# Reviewing an antibody Fv against a Culex methyltransferase

The starting design is an antibody Fv set against a putative farnesoic acid O-methyltransferase from Culex, possibly a single domain of it. All structures and binding outcomes here are computational estimates, and none has been measured.

Target sequence: MFLRIVLLAVAVGAYPGGYLIDNEFEVTSGCQQLNANIGYNADHPYYGMGQFRNVEIENGTTRMRMGVLGDRNAYIRLAPTSRPYSSTLMHEIVISHTINCETYLQRYVRTAPNSFYSHEWFKKINTMDWMSSYAPLMFTVEITKAGRVTVTRDYHSVPFIDETDSTVSTDYIGFVNWATNERVIFFVDCPLKE

Starting design: VH: QVQLVQSGAEVKKPGASVKVSCRASGYGLTNEPMHWVRQAPGQGLEWMGWSHAKDGKTNYTQKFQGRVTLTTDTSINTAYMELSRLRPDDTAVYYCARMSGPPDPDNEEDPWGQGTLVTVSS VL: QSVLTQPPSASGSPGQSVTISCTGTSNDVDRPYLRSWYQHHPGKAPKLMIYEGPYRPSGVPDRFSGSKSGNTASLTVSGLQAEDEADYYCNSTEKKGRLVFGGGTKLTVL

Predicted structure:
Amino acid sequence: MFLRIVLLAVAVGAYPGGYLIDNEFEVTSGCQQLNANIGYNADHPYYGMGQFRNVEIENGTTRMRMGVLGDRNAYIRLAPTSRPYSSTLMHEIVISHTINCETYLQRYVRTAPNSFYSHEWFKKINTMDWMSSYAPLMFTVEITKAGRVTVTRDYHSVPFIDETDSTVSTDYIGFVNWATNERVIFFVDCPLKE
Amino acid sequence: QVQLVQSGAEVKKPGASVKVSCRASGYGLTNEPMHWVRQAPGQGLEWMGWSHAKDGKTNYTQKFQGRVTLTTDTSINTAYMELSRLRPDDTAVYYCARMSGPPDPDNEEDPWGQGTLVTVSS
Amino acid sequence: QSVLTQPPSASGSPGQSVTISCTGTSNDVDRPYLRSWYQHHPGKAPKLMIYEGPYRPSGVPDRFSGSKSGNTASLTVSGLQAEDEADYYCNSTEKKGRLVFGGGTKLTVL
């Protein structure tokens, strides 16, 4: 049904009368949904990786497919415990941060829901216009036993994040927005694509 | 509401040490690092370092490494900055501030102490 | 370590707008995290005016606005008033939570 919408082809005499487009949300079929609206520094729940049905763990490599819907400012936290507040080293995938829409992996030592120190980041890229309120950005996170973290968009072969840090943990995951008036919808536990 | 109250002005001779206190009051809603910043006469703001009360970790600017010691006494909710081997160019107003850690897009507050003038003269 | 470059001075007449720039070193790996703007009146503690680009703390008038693009942040003061005469500092976060301040801009209201 992906061809009910679109194309130049209406030549394509039906062209200006509106093209049928694919349902952009069909890609979220089988996902669970989480609305992140409590803000970056709120006491977020961290979910144990073992509770997800579609997360694969093979030979120490974890693969998770997910998506984000919103204008910008999506954060995915990776932590070794469900309450990482005991001076806990943890990592965060940052997608389209603020008005420059910077995307990167970062790490820090968290001491409270609203406090961390020793903040460090990896290579930043610009992802302006990747997130949208109209269509989910779908991607797969893969984390190897050696700590290689890759994030790859659906239907792409080259990851847009590809970093190695042997201290990364896949035990717990959190889904976070920026400001309380800047909601992000996360699609999580999505069926993996072949 | 967090308030930061610093100890009073000090006059020191070269080679001495100074220890400035910064007492926090209000709820400890955060475990954010305490930063120390100074301003010499006619100069801009200069970051010296931070300390984190929860685990005692510190980070200093290279310029002050070996001369500055940042500590915290959580029993009286007070941070300290000690600067040793004072020189006349250490004459400055020294501030404590709670400004760093995670940004807070909904309500950022960066309280600063009132400042402590340290004068180093022979 | 990063350097944040600000003009040493800026001026405007009452009611006008003034924009102060803050530019850090461009580097894909070490791009500064431009955090905030502080207003500093002599004899007082610095005051946070703008953070994280466009955000203002409670109590800061909306005639103060901020923006950032790439490695440059800007503070705009519109509707200039005499009390806006002060030094203005941008700051950035470096790795491991280290901070850097710009050299400061003395804003004069004519």
């Amino acid at each position: 049904m992906f061809l009910r919408i679109v194309l130049l082809a209406v030549a394509v005499g039906a062209y200006p009368g509106g093209y049928l487009i694919d349902n952009e949300f069909e890609v979220t079929s089988g996902c669970q949904q989480l609305n992140a609206n409590i803000g970056y520094n709120a006491d977020h729940p961290y979910y144990g990786m073992g509770q997800f049905r579609n997360v694969e763990i093979e030979n120490g490599t974890t693969r998770m497919r997910m998506g984000v819907l919103g204008d910008r400012n999506a954060y995915i936290r990776l932590a070794p415990t469900s309450r990482p507040y005991s001076s806990t080293l943890m990592h965060e995938i940052v997608i389209s941060h603020t008005i420059n829409c910077e995307t990167y992996l970062q790490r820090y030592v968290r001491t409270a829901p609203n406090s961390f120190y020793s903040h460090e980041w990896f290579k930043k890229i610009n992802t302006m216009d990747w997130m949208s309120s109209y269509a989910p950005l779908m991607f797969t996170v893969e984390i190897t036993k050696a700590g290689r973290v890759t994030v790859t968009r659906d239907y792409h072969s080259v990851p847009f994040i590809d970093e190695t840090d042997s201290t990364v943990s896949t035990d717990y995951i959190g889904f976070v927005n920026w400001a309380t008036n800047e909601r992000v919808i996360f699609f999580v536990d999505c069926p993996l694509k072949e | 509401q967090v308030q930061l109250v610093q100890s009073g002005a000090e006059v020191k001779k070269p080679g001495a040490s100074v220890k400035v206190s910064c007492r926090a009051s209000g709820y400890g809603l955060t475990n954010e690092p305490m930063h120390w910043v100074r301003q010499a006469p006619g100069q801009g703001l200069e970051w010296m370092g931070w300390s984190h009360a929860k685990d005692g970790k510190t980070n200093y600017t290279q310029k002050f490494q070996g001369r500055v010691t940042l500590t915290t006494d959580t029993s009286i909710n007070t941070a300290y900055m000690e600067l040793s081997r004072l020189r006349p160019d250490d004459t400055a107003v020294y501030y404590c501030a709670r400004m760093s850690g995670p940004p807070d897009p909904d309500n950022e507050e960066d309280p600063w102490g009132q400042g402590t003038l340290v004068t180093v003269s022979s | 370590q990063s350097v944040l470059t600000q003009p040493p001075s800026a001026s405007g007449s009452p009611g006008q707008s003034v924009t102060i720039s803050c530019t850090g070193t461009s580097n894909d790996v070490d791009r500064p995290y431009l955090r905030s703007w502080y207003q500093h009146h002599p004899g007082k503690a610095p005051k946070l005016m703008i953070y994280e680009g466009p955000y203002r703390p409670s109590g800061v008038p909306d005639r103060f606005s901020g923006s950032k693009s790439g490695n440059t942040a800007s503070l705009t003061v519109s509707g200039l008033q005499a009390e806006d005469e002060a030094d203005y500092y941008c700051n950035s976060t470096e790795k491991k939570g280290r901070l850097v301040f710009g050299g400061g801009t003395k804003l004069t209201v004519l």

Numbering is sequential along each chain. Binder residues are labelled VH or VL, and all others belong to the target.

CDR-H1 and CDR-H2 rest against Thr111, Ser115 and Tyr117, while CDR-H3 stretches from Tyr40 and Phe116 to the loop holding Trp178 through Thr180. CDR-L3 runs along His119 to Trp121, and the other VL loops reach His97, Glu102 and Trp178.

## 1. CDR-H1 and CDR-L1

Changing VH asparagine 31 to tyrosine, VH glutamate 32 to leucine and VL arginine 31 to serine gives a large predicted loss against the start. Both original VH residues hydrogen bond to Ser115 through their backbones, and the arginine forms a salt bridge with Glu102. Serine cannot supply that charge, but the mutant has no reliable pose, so the cause is uncertain.

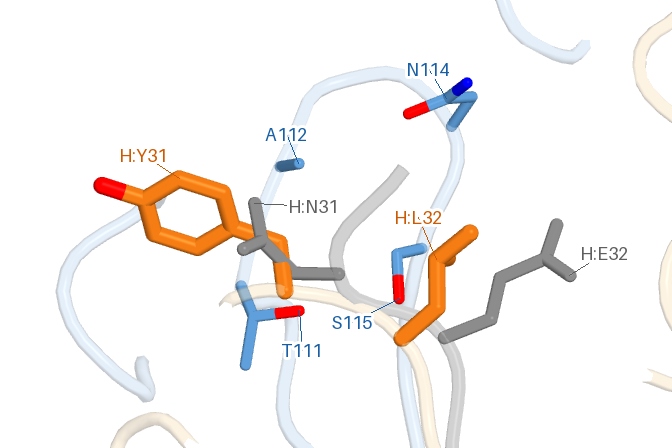
VH Tyr31 and Leu32, overlaid on the earlier pose near Thr111 and Ser115, with old side chains gray, new ones orange and target residues blue. Here and below, any dashes link polar atoms that lie close in one sampled model; the text goes by what most predictions agree on, which may be fewer bonds.

## 2. CDR-H2, CDR-H3 and CDR-L3

With VH aspartate 55 to arginine, VH glycine 101 to asparagine and VL lysine 95 to methionine, the mutant ranks far lower. The aspartate hydrogen bonds to Ser87 and Tyr117, the glycine grazes Phe116, and the lysine lies against Glu120 and Trp121, bonding to the latter's backbone. Reversing one charge and removing another may upset these polar contacts, though the new pose is too uncertain to tell.

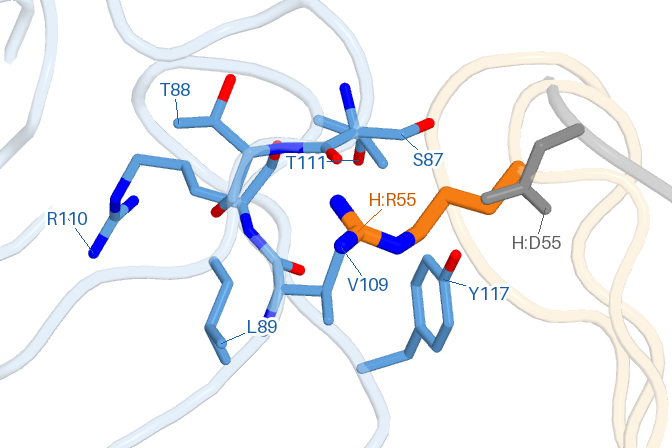
VH aspartate 55 to arginine, overlaid on the earlier pose near Ser87 and Tyr117.

## 3. CDR-H1, CDR-H3 and CDR-L1

Together, VH glutamate 32 to phenylalanine, VH glycine 101 to proline and VL tyrosine 33 to histidine are predicted to boost binding greatly. The phenylalanine packs against Asn114 and Ser115, where glutamate offered a backbone bond. The proline rests on Phe116 and bonds to it backbone to backbone, perhaps also stiffening the loop. The histidine trades a hydrogen bond with His97 for one with Lys124 and leans on Trp121.

Closer packing plausibly explains the gain, though no swap is isolated. All three carry forward as the current lead.

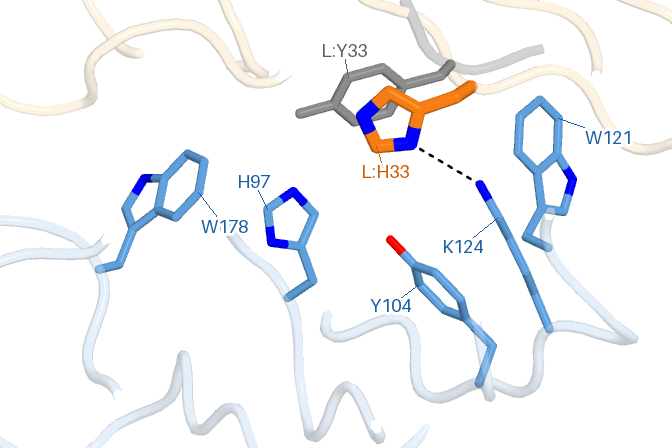
VL tyrosine 33 to histidine, with His97, Trp121 and Lys124.

## 4. CDR-H3, CDR-L2 and CDR-L3

A large predicted loss follows VH serine 100 to arginine, VL glutamate 52 to lysine and VL glycine 97 to isoleucine. In the current lead, the glutamate hydrogen bonds to His97 and lies against Trp178, the glycine skims Ser118 and His119, and the serine has no consistent contact. Added bulk and positive charge are both suspects, but no dependable pose emerges to separate them.

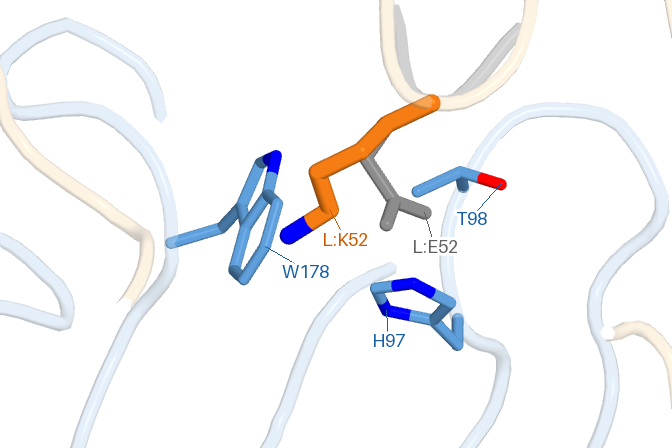
VL glutamate 52 to lysine, overlaid on the earlier pose near His97, Thr98 and Trp178.

## 5. CDR-L1

On its own, VL leucine 34 to arginine ranks worse. The leucine has no lasting target contact, and the arginine only brushes Tyr104 and Gln106. VL Lys68 gains a salt bridge to Glu102, while VH Asn31 stops packing against Thr111. These shifts do not clearly explain the result.

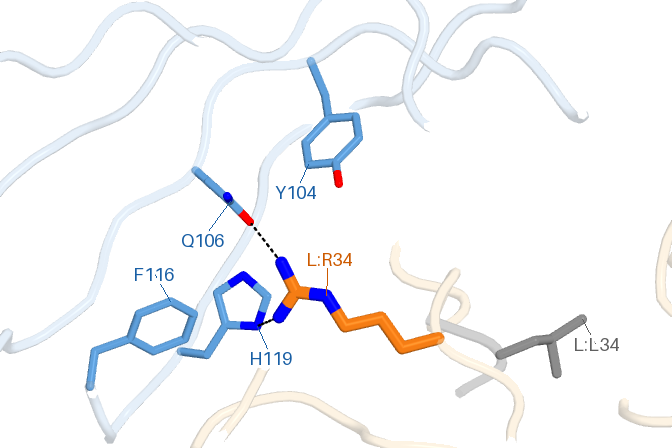
VL leucine 34 to arginine, with Tyr104 and Gln106.

## 6. CDR-H3

VH aspartate 104 to threonine leaves predicted binding about the same. The aspartate hardly reaches Asn41, whereas threonine hydrogen bonds to it and packs against Tyr40 and Trp178. However, VH Pro102 leaves Tyr40 and Phe116, and VH Pro101 loses its backbone bond. The changes appear to cancel, and the current lead stays.

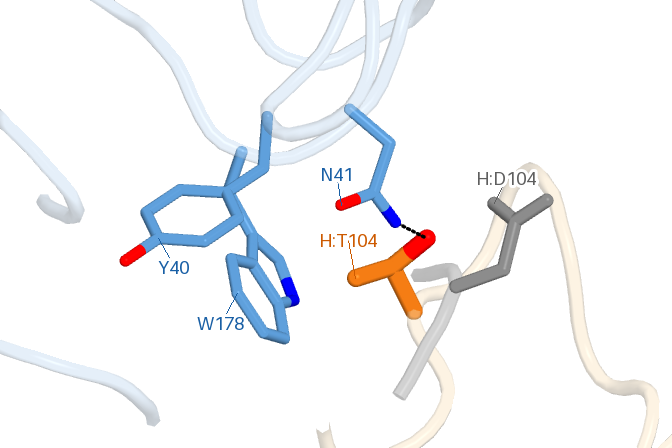
VH aspartate 104 to threonine, with Tyr40, Asn41 and Trp178.

## 7. CDR-H1, CDR-H2 and CDR-L2

Swapping VH phenylalanine 32 to tyrosine, VH lysine 54 to phenylalanine and VL glutamate 52 to tryptophan is predicted to destabilize the complex greatly. The tyrosine replaces packing on Asn114 and Ser115 with a hydrogen bond to Asn114. The new phenylalanine covers Ser86, Ser87 and Thr111 but cannot make lysine's bonds to the Tyr85 and Thr111 backbones. The tryptophan likewise touches His97 without glutamate's bond. Aromatic bulk seems a poor substitute for these polar anchors.

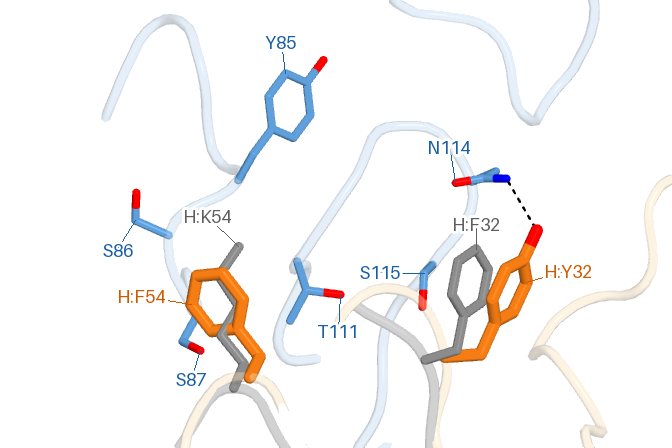
VH lysine 54 to phenylalanine and phenylalanine 32 to tyrosine, with Tyr85, Thr111, Asn114 and Ser115.

## 8. CDR-H1, CDR-H3 and CDR-L3

The mutant with VH phenylalanine 32 to leucine, VH proline 101 to aspartate and VL glycine 97 to alanine ranks lower. Leucine preserves the packing against Asn114 and Ser115, and alanine, like glycine, is barely in contact. Aspartate bonds to His119 but gives up proline's hold on Phe116. That may be the cost, although VH Asn31 also loses Thr111 and VL His33 stops packing on Trp121.

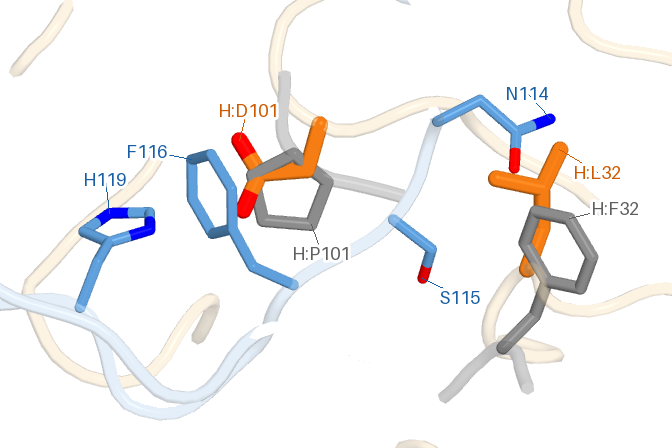
VH phenylalanine 32 to leucine and proline 101 to aspartate, with Asn114, Ser115, Phe116 and His119.

## 9. CDR-H1, CDR-H2 and CDR-L2

Combining VH phenylalanine 32 to leucine, VH aspartate 55 to serine and VL tyrosine 55 to phenylalanine is predicted to diminish binding sharply. The tyrosine hydrogen bonds to Trp178 and Glu182, which phenylalanine, lacking the hydroxyl, cannot mimic. Serine may fall short of the aspartate's partner, Tyr117. Leucine kept its packing in mutant 8, so the polar swaps look more suspect, but there is no trustworthy pose to check.

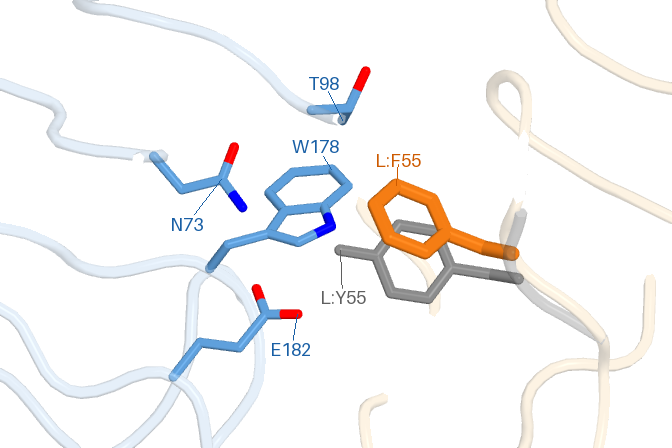
VL tyrosine 55 to phenylalanine, overlaid on the earlier pose near Trp178 and Glu182.

## 10. CDR-L1 and CDR-L3

VL aspartate 28 to proline, VL lysine 96 to arginine and VL glycine 97 to arginine together rank far worse. The aspartate only just reaches Lys123 and Lys124. The lysine pairs backbones with His119 and lies along Glu120, so two neighbouring arginines could crowd a close approach. Without a credible pose, this remains a guess.

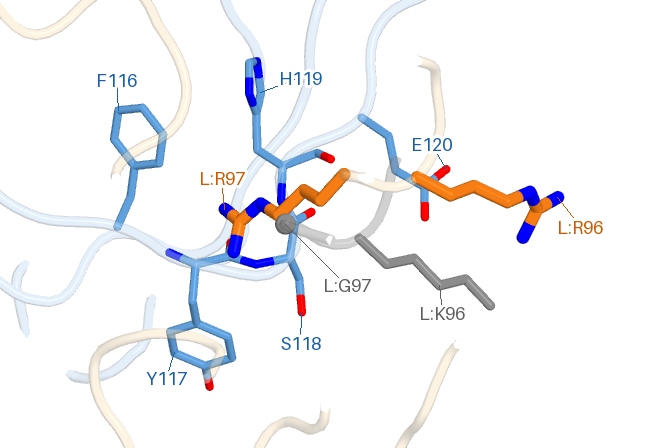
VL lysine 96 and glycine 97 to arginine, with Ser118, His119 and Glu120.

## 11. CDR-H1, CDR-H3 and CDR-L3

Changing VH proline 33 to leucine, VH aspartate 106 to tryptophan and VL glycine 97 to proline brings a steep predicted loss. The original proline and glycine make only glancing contacts, but the aspartate packs against Ala179 and bonds to both the backbone and side chain of Thr180. Tryptophan is unlikely to reproduce that grip, and the proline swaps may reshape their loops. No convincing pose results.

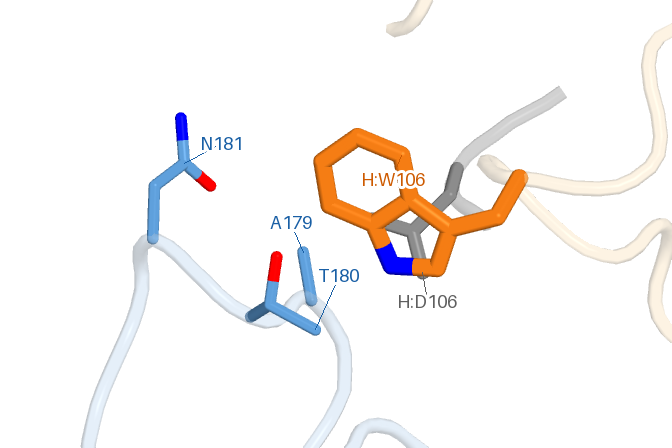
VH aspartate 106 to tryptophan, with Ala179, Thr180 and Asn181.

## 12. CDR-H1 and CDR-H3

A predicted gain comes from VH asparagine 31 to aspartate, VH proline 102 to glutamate and VH aspartate 104 to threonine. The new aspartate keeps the backbone bonds to Thr111 and Ser115, with less packing. Where proline packed on Tyr40 and Phe116, glutamate spans Tyr40 and Trp178, hydrogen bonding to Trp178 and, through its backbone, to Asn41. Threonine also settles against Trp178.

Threonine alone was neutral in mutant 6, so the gain probably needs at least one other swap. All three enter the current lead.

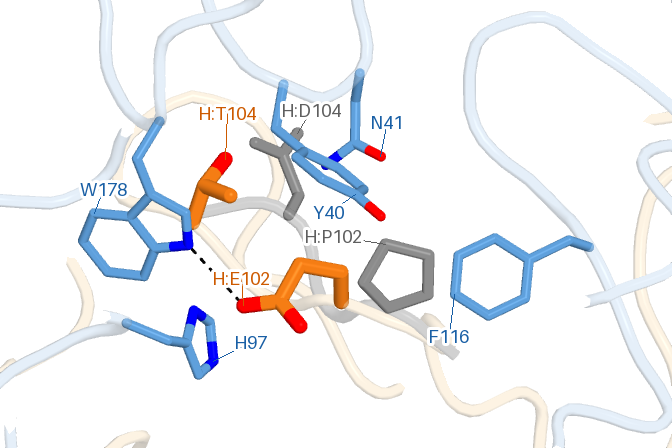
VH proline 102 to glutamate and aspartate 104 to threonine, with Tyr40, Asn41 and Trp178.

## 13. CDR-H2, CDR-H3 and CDR-L3

With VH aspartate 55 to glutamate, VH glutamate 102 to aspartate and VL glutamate 94 to methionine, the mutant ranks much lower. The longer acid at VH 55 bonds to Ser87 instead of Tyr117. The shorter one at VH 102 still packs against Trp178 but loses Tyr40 and both hydrogen bonds. VL 94 remains marginal near Trp121. Both VH charges are conserved, which suggests that reach matters.

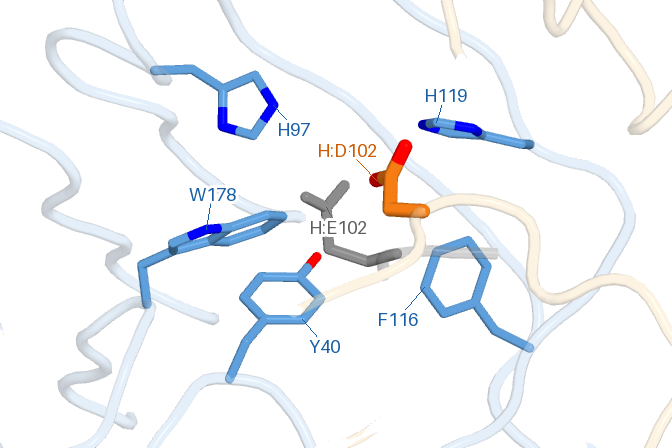
VH glutamate 102 to aspartate, with Tyr40, His97 and Trp178.

## 14. CDR-H3

VH proline 103 to leucine is predicted to stabilize the complex and is kept. Either residue scarcely contacts Trp178, so the effect looks indirect. VH Glu102 gains a hydrogen bond to His97, VL Glu52 gains one to Thr98, and VH Trp50 packs against Ser118. Releasing proline's backbone constraint may let the loop seat better.

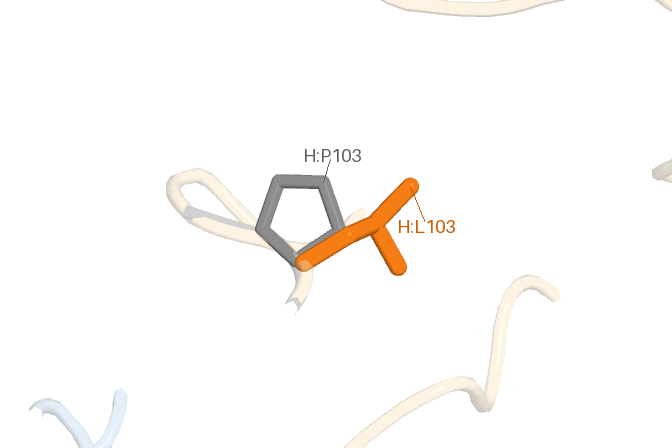
VH proline 103 to leucine, with no target residue close enough to be drawn.

## What the predictions favor

Mutant 14 is the best design overall, ranking far higher than the start, with a confidently modelled interface. It carries VH Asp31, Phe32, Pro101, Glu102, Leu103 and Thr104, plus VL His33.

Final design: VH: QVQLVQSGAEVKKPGASVKVSCRASGYGLTDFPMHWVRQAPGQGLEWMGWSHAKDGKTNYTQKFQGRVTLTTDTSINTAYMELSRLRPDDTAVYYCARMSPELTPDNEEDPWGQGTLVTVSS VL: QSVLTQPPSASGSPGQSVTISCTGTSNDVDRPHLRSWYQHHPGKAPKLMIYEGPYRPSGVPDRFSGSKSGNTASLTVSGLQAEDEADYYCNSTEKKGRLVFGGGTKLTVL

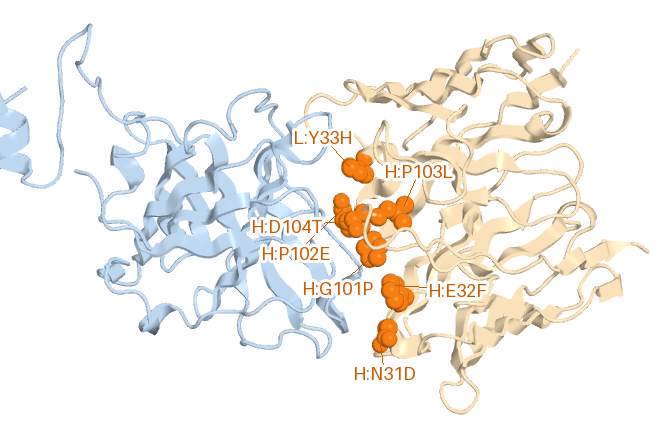
The final complex, with the target pale blue, the binder pale orange and side chains that differ from the start as orange spheres.

The predictions favor snug packing along Asn114 to Tyr117, from phenylalanine at VH 32, proline at VH 101 and tryptophan at VH 50. Around Trp178, they favor a long acid at VH 102, leucine over proline at VH 103, and the hydrogen bonding of VL Glu52 and Tyr55.

The other polar anchors are worth preserving: VH Lys54 at the Tyr85 and Thr111 backbones, VH Asp55 at Tyr117, VH Asp106 at Thr180, VL Arg31 at Glu102, and VL Lys95 and Lys96 along His119 to Trp121. The predictions discourage reversing their charges, altering their reach or replacing them with hydrophobic groups, and also discourage replacing VL Gly97 or placing arginine at VL 34. Only that last warning rests on an isolated swap.